# Interface variants of a nanobody against a DUF1090 domain-containing protein

## The starting design and its site

The starting design was a 126-residue nanobody (VHH) that lay against a largely helical surface of a DUF1090 domain-containing protein from Gammaproteobacteria. All structures and binding outcomes were predictions drawn from modelled interfaces, not measurements.

Target sequence: MLATTVVQAAGAEKGCMLKQQQIQKEIDYAKNYGNSYKQKGLETALANVKEHCTEASLKQEINEKIAEKQQKVNERESELKEAQANGDAKKIAKKQKKLLSAQQELDEAKKELSTYF

Starting nanobody sequence: QVQLVESGGGLVQAGGSLRLSCAASGLTVSSYAMAWFRRAPGKEREFVAAIRQYSGRTYYADSVKGRFTISRDHAKNTVSLQMNSLRPEDTAVYYCAAAELAFADGISRPSPYTYWGQGTRVTVSA

In silico complex, binder last:
Amino acid sequence: MLATTVVQAAGAEKGCMLKQQQIQKEIDYAKNYGNSYKQKGLETALANVKEHCTEASLKQEINEKIAEKQQKVNERESELKEAQANGDAKKIAKKQKKLLSAQQELDEAKKELSTYF
Amino acid sequence: QVQLVESGGGLVQAGGSLRLSCAASGLTVSSYAMAWFRRAPGKEREFVAAIRQYSGRTYYADSVKGRFTISRDHAKNTVSLQMNSLRPEDTAVYYCAAAELAFADGISRPSPYTYWGQGTRVTVSA
Repeated sequence: MLATTVVQAAGAEKGCMLKQQQIQKEIDYAKNYGNSYKQKGLETALANVKEHCTEASLKQEINEKIAEKQQKVNERESELKEAQANGDAKKIAKKQKKLLSAQQELDEAKKELSTYF
Repeated sequence: QVQLVESGGGLVQAGGSLRLSCAASGLTVSSYAMAWFRRAPGKEREFVAAIRQYSGRTYYADSVKGRFTISRDHAKNTVSLQMNSLRPEDTAVYYCAAAELAFADGISRPSPYTYWGQGTRVTVSA
């Protein structure tokens, strides 16, 4: 009973703790890089996460990002199909590159979800 | 390097309109929460409006609701504040701000915003 409750409570904060660790790593890199402007911004971001992050709000944020990236992929797919129907080889190549980029962004957003949850 | 540059401020008569613009470099406006804050002389920074990262959901201070509209332009990488029915109490320096991650319960507070512009002055005369 207590062990089960402790595991559930600890798991409830895992994502926000990992997000804090990620931001701290970025702060450390900015310090080593000598970029005080970026370091200050990241310290503000860390304070924001500490103050406002919950597992539910982080999950909602990542799901909203995934939905936006999925919509972008759908748009690029439609644009490519249109270019293919018109037979414009230059536009086809351009739309293929944009679709690949959009798909990579979607894959990264999905990976982010599994990283924290 | 992130940079936010506000423009479009000026002197306008009460009841008039003004459109502020915030040009962003070093970030993509659709991936950041973007907000407008203002500071009247002798006062603390006050939240005006925000547009949330990704979803684009908008938030407004009660004092500007129905009069101001925040929007973003992905092609120009800008965020705008359309200000209608201006009042003398809207007189302030207006600041553009950006947050990599802003949660709904904190979007109206300054703490999530990591990048700030230098501000543009709006004066509303009686």

Numbering was sequential along each chain, not by an antibody scheme. In the binder's CDR2, Arg52 formed salt bridges with target Glu61 and Glu64, and binder Gln53 hydrogen-bonded to the former. Binder Tyr54 lay along target Glu64, Lys65 and Glu68, and binder Ser55 also met Glu64.

In CDR3, the backbone of binder Leu101 hydrogen-bonded to target Asn48, binder Phe103 rested against target His52, Cys53 and Ser57, and binder Arg109 paired with target Glu51. Binder Pro112, Thr114 and Tyr115 contacted target Asn48, Gly41 and Tyr37, respectively, and binder Gln1 also reached Tyr37.

All replacements were made in the binder. Each design was built from, and compared with, the best design up to that point, termed the template.

## The CDR2 and CDR3 contact surfaces

The predicted affinity of the p.Tyr54Gly + p.Tyr113Arg design fell below that of the template. Binder Tyr54 had covered target Glu64, Lys65 and Glu68, whereas binder Tyr113 had only grazed target Thr44. No reliable pose was obtained. Glycine left no side chain to cover the aliphatic stems of those charged residues, a plausible cost that could not be separated from that of the new arginine.

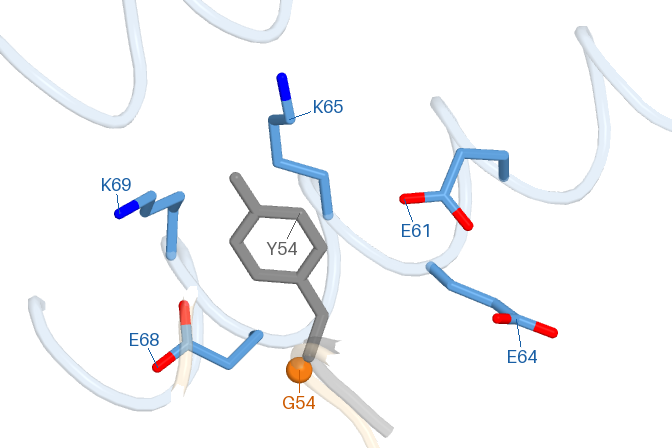
Binder p.Tyr54Gly is overlaid on the template pose, with the old residue in gray, the new one in orange and target residues, including Glu64, Lys65 and Glu68, in blue. The close-ups each come from a single predicted structure, whose polar contacts are dashed; the text follows the consensus of the predictions, so the two can differ.

The p.Arg52Glu + p.Ser111Asp design was expected to bind less tightly than the template. Binder Arg52 had paired with target Glu61 and Glu64, and binder Ser111 had lightly touched target Thr44 and Glu51. Both replacements introduced negative charge at positions near target carboxylates, so repulsion was a reasonable inference, although the new contacts were uncertain.

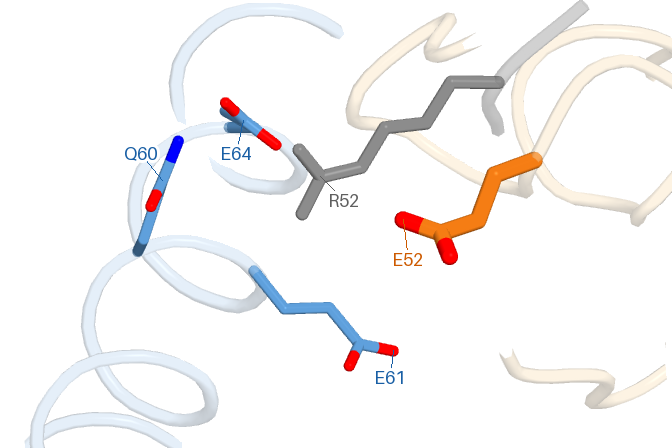
Binder p.Arg52Glu is shown with target Gln60, Glu61 and Glu64.

For p.Ser31Pro + p.Gly106His + p.Ser111Thr, the prediction was worse binding than the template. Binder Ser31 had made no persistent contact, binder Gly106 had brushed target His52, and binder Ser111 had been similarly peripheral. These marginal contacts did not explain the outcome, and the design could not be placed with confidence.

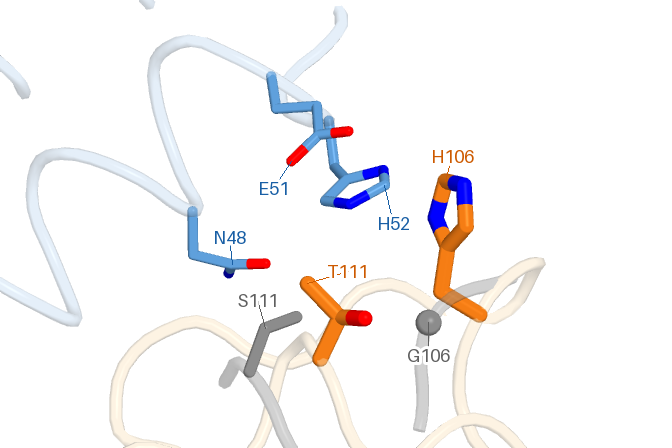
Binder p.Gly106His + p.Ser111Thr is shown with target Asn48, Glu51 and His52.

When p.Arg52Leu + p.Leu101Phe + p.Tyr113Val was introduced into the template, modelled binding weakened. No dependable pose emerged, but leucine could not have reproduced the salt bridges of binder Arg52. The contacts of binder Leu101 with target Asn48 and Glu61, and the faint one of binder Tyr113 with target Thr44, may also have suffered.

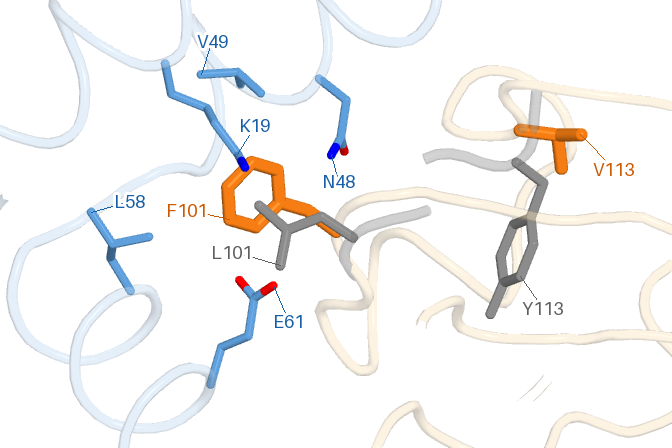
Binder p.Leu101Phe + p.Tyr113Val is shown with target Lys19, Asn48, Val49 and Glu61.

Against the template, p.Phe103His + p.Ser111Thr + p.Pro112Ala was computed to be weaker. Binder Phe103 had sat against target His52, Cys53 and Ser57, and binder Pro112 against target Asn48. The smaller, more polar histidine ring may have suited the first patch poorly, but the pose was unresolved and no replacement was isolated.

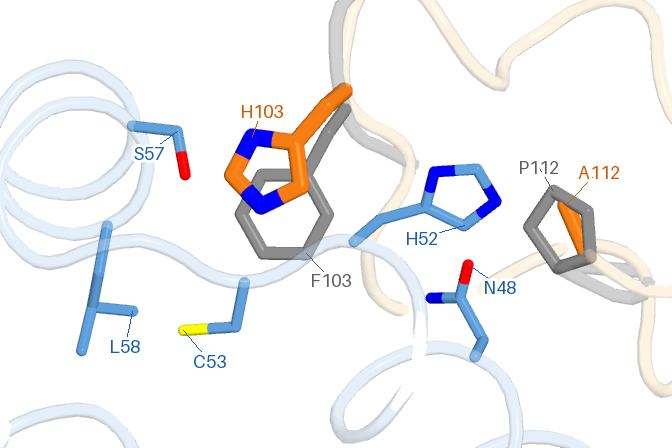
Binder p.Phe103His + p.Pro112Ala is overlaid on the template pose beside target Asn48, His52, Cys53 and Ser57.

The predicted affinity of p.Tyr54Gln + p.Pro112Thr + p.Tyr115Leu dropped below the template's. The design removed two aromatic rings, one from the target helix around Lys65 and one from beside target Tyr37, and altered the residue facing target Asn48. Loss of flat packing surface was a possible cause, though no trustworthy pose was available to check it.

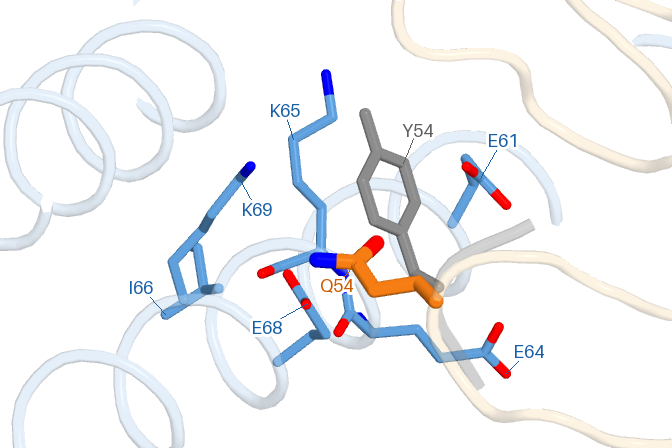
Binder p.Tyr54Gln is overlaid on the template pose beside target Glu64, Lys65 and Glu68.

## Around target Asn48, His52 and Glu64

The p.Leu101Phe + p.Pro112Val design was expected to bind about as well as the template. Binder Phe101 retained contact with target Glu61 and reached target Lys19 and Val49, but lacked the earlier backbone hydrogen bond to target Asn48. Binder Val112, which unlike proline had a backbone NH, now bonded to that asparagine through its main chain. The changes may have offset each other, and the starting design remained the template.

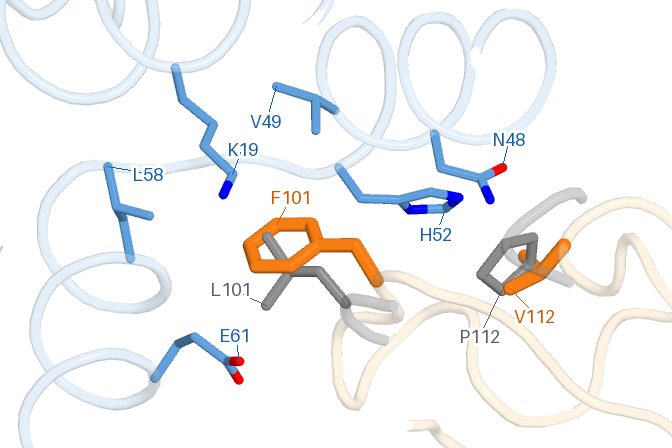
Binder p.Leu101Phe + p.Pro112Val is shown with target Lys19, Asn48, Val49 and Glu61.

For p.Ser55Leu + p.Pro112Ile, the prediction was better binding than the template. Where binder Ser55 had touched only target Glu64, leucine extended to target Ala67 and Glu68. Binder Ile112 lay against target Asn48 as proline had. The broader nonpolar contact may have outweighed the loss of the polar bonds from binder Arg52 and Gln53 to target Glu61, although neither replacement was tested alone. Both were carried forward.

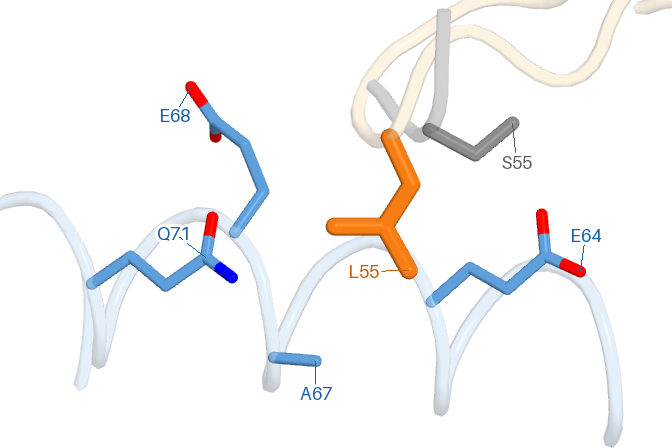
Binder p.Ser55Leu is shown with target Glu64, Ala67, Glu68 and Gln71.

Introducing p.Phe103Val into this template weakened predicted binding. The binder's phenyl ring had spanned target His52, Cys53 and Ser57, and with valine the complex had no well-defined pose. As a lone replacement, this tied the loss to position 103, presumably because a short, branched side chain could not cover the same surface.

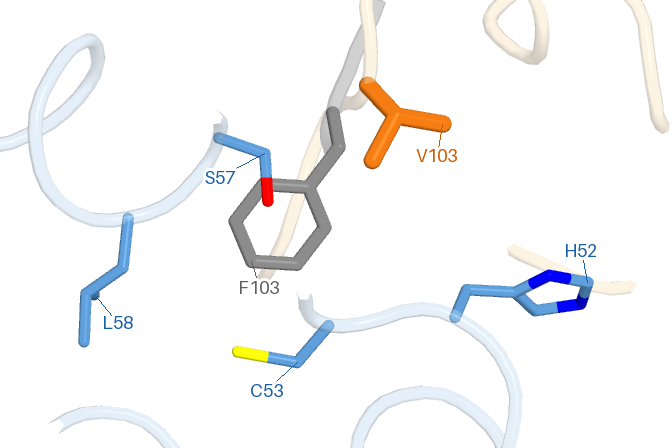
Binder p.Phe103Val is shown with target His52, Cys53, Ser57 and Leu58.

Relative to the template, p.Tyr54Leu + p.Leu101Ile was computed to be far weaker. Binder Tyr54 had contacted target Glu61, Lys65 and Glu68, while binder Leu101 had engaged target Asn48 and Glu61. The new contacts could not be assigned. Either the missing ring or branching next to a hydrogen-bonded backbone could have been responsible.

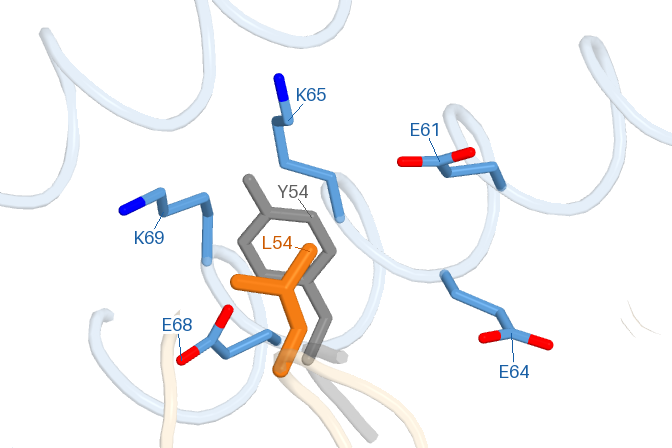
Binder p.Tyr54Leu is shown with target Glu61, Glu64, Lys65 and Glu68.

The predicted affinity of p.Phe103Thr + p.Ser111Ala + p.Thr114Ile sank far below that of the template. The design removed the ring beside target His52 and changed the residues that had skimmed target Thr44 and rested on target Gly41. No credible pose remained. The outcome agreed with a need for phenylalanine at binder position 103, though the other replacements may have contributed.

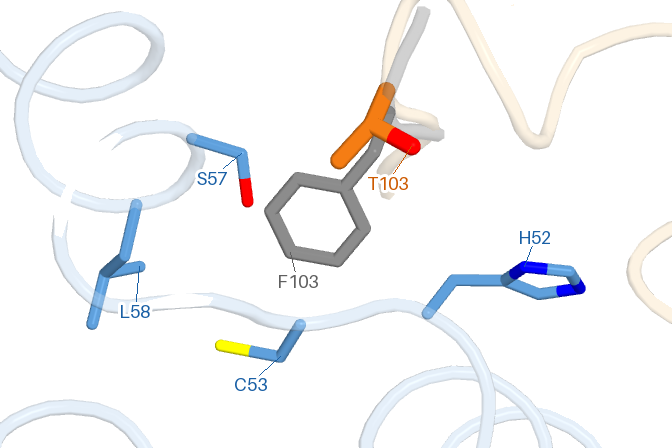
Binder p.Phe103Thr is overlaid on the template pose beside target His52, Cys53 and Ser57.

The p.Ile112Thr design was expected to bind far more tightly than the template. Packing against target Asn48 gave way to a hydrogen bond from the backbone of binder Thr112. Binder Arg52 and Gln53 regained their bonds to target Glu61, and binder Phe103 reached target Asn48, while binder Leu55 lost contact with target Glu68. The smaller, polar side chain may have let the loops settle more favorably in this background. This design became the template.

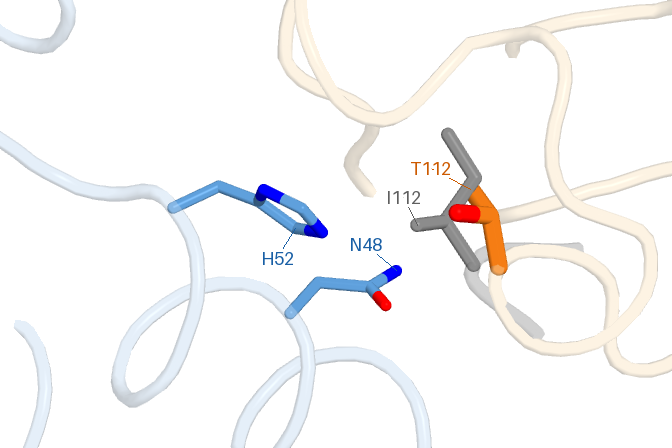
Binder p.Ile112Thr is shown with target Asn48 and His52.

For p.Leu101Phe + p.Thr112Lys, the prediction was far worse binding than the template. Binder Phe101 kept leucine's contacts and added target Val49. Binder Lys112 exchanged the backbone bond to target Asn48 for a salt bridge with target Glu51 and a hydrogen bond to target His52, while binder Tyr115 lost its bond to the backbone of target Tyr37. The long lysine may have displaced the loop despite its new partners, but its effect was not isolated.

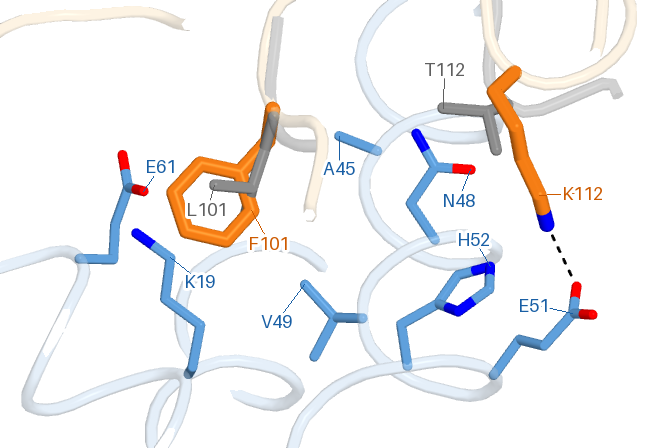
Binder p.Leu101Phe + p.Thr112Lys is shown with target Asn48, Val49, Glu51, His52 and Glu61.

## The target helix from Tyr37 to Ala45

When p.Thr114Gln was introduced into the template, modelled binding was essentially unchanged. Binder Thr114 had contacted target Lys40 and Gly41 and hydrogen-bonded to target Thr44. Glutamine instead bonded to the backbone of target Gly41 and lay across Gly41, Thr44 and Ala45. Gains elsewhere included a backbone bond from binder Val2 to target Tyr37. These were apparently offset, as binder Arg57 and Glu100 lost salt bridges with target Glu64 and Lys38, respectively, and binder Thr112 lost its bond to target Asn48. The template was kept.

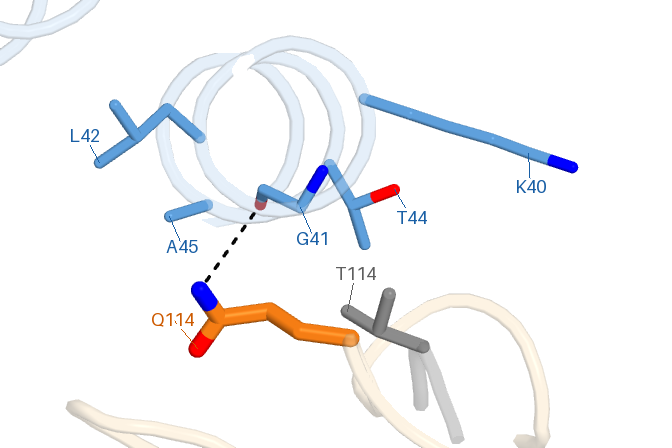
Binder p.Thr114Gln is shown with target Lys40, Gly41, Thr44 and Ala45.

Against the template, p.Asp105Arg + p.Thr112Ile + p.Thr114Gln was computed to be stronger. Binder Asp105 had hydrogen-bonded to target His52, whereas arginine only grazed target His52 and Thr54. Binder Ile112 returned to packing against target Asn48, and binder Gln114 and Val2 again bonded to target Gly41 and Tyr37, respectively. Binder Glu100 again lost its salt bridge with target Lys38. The contacts did not clearly explain the gain. Since glutamine alone had been neutral and isoleucine had been inferior to threonine, the arginine or an interplay among the three was probably involved. All three were carried forward.

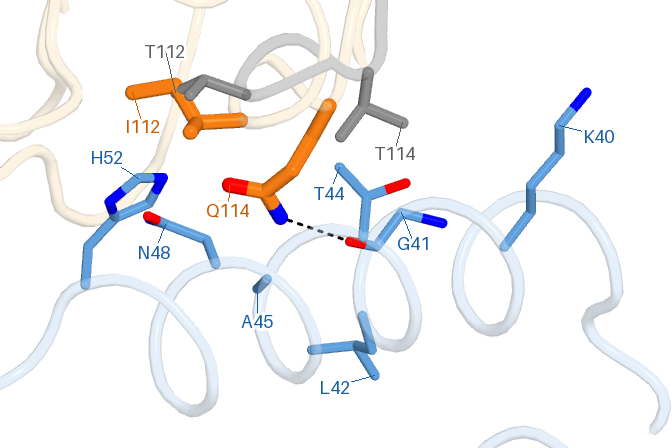
Binder p.Thr112Ile + p.Thr114Gln is shown with target Gly41, Thr44, Ala45 and Asn48.

The predicted affinity of p.Arg52Ala + p.Tyr115Asn fell below that of the new template. Binder Arg52 had paired with target Glu64, and binder Tyr115 had lain against target Tyr37 and Gly41. Neither new residue held a lasting contact, and binder Gln114 lost its bond to target Gly41. An unfavorable approach of binder Glu100 to target Glu26 also disappeared, but evidently did not compensate.

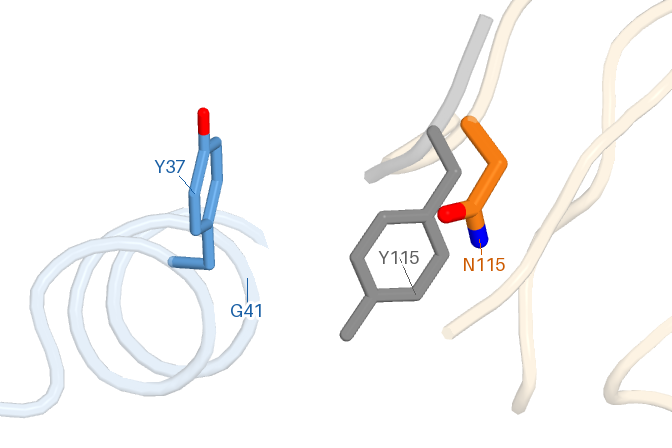
Binder p.Tyr115Asn is shown with target Tyr37 and Gly41.

## The interface as a whole

The best design overall carried p.Ser55Leu + p.Asp105Arg + p.Pro112Ile + p.Thr114Gln. Its interface was modelled with confidence, and it was predicted to bind far better than the starting design.

Final nanobody sequence: QVQLVESGGGLVQAGGSLRLSCAASGLTVSSYAMAWFRRAPGKEREFVAAIRQYLGRTYYADSVKGRFTISRDHAKNTVSLQMNSLRPEDTAVYYCAAAELAFARGISRPSIYQYWGQGTRVTVSA

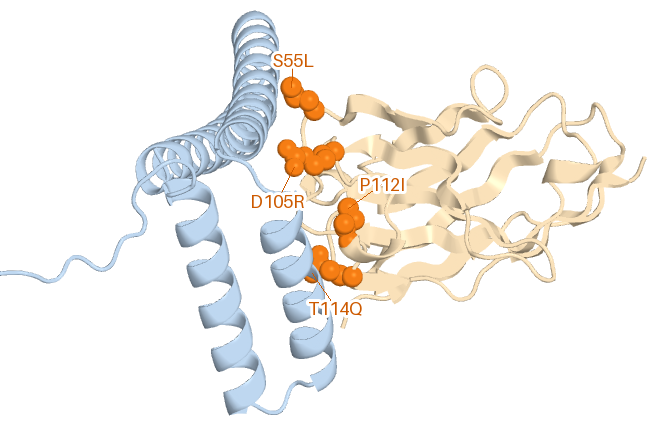
The final complex is shown with the target in pale blue, the binder in pale orange and side chains that differ from the start as orange spheres.

In the binder's CDR2, the predictions favored a positive Arg52 opposite target Glu64, an aromatic Tyr54 over target Lys65 and Glu68, and a nonpolar Leu55 reaching target Ala67, although all three preferences came from combined replacements.

In CDR3, the clearest preference was for binder Phe103 on the patch around target His52. Target Asn48 was engaged by the backbone of binder Leu101 and by a β-branched residue at binder position 112. Threonine was much better than isoleucine in direct comparison, yet isoleucine served in the best combination, alongside binder Arg105 and Gln114. That glutamine and the aromatic binder Tyr115 covered the target helix from Tyr37 to Ala45.

The predictions disfavored designs that removed the charge at binder position 52, replaced the aromatic residues at 54, 103 or 115, or combined Phe101 with Lys112. A new salt bridge was not, by itself, a sign of tighter predicted binding.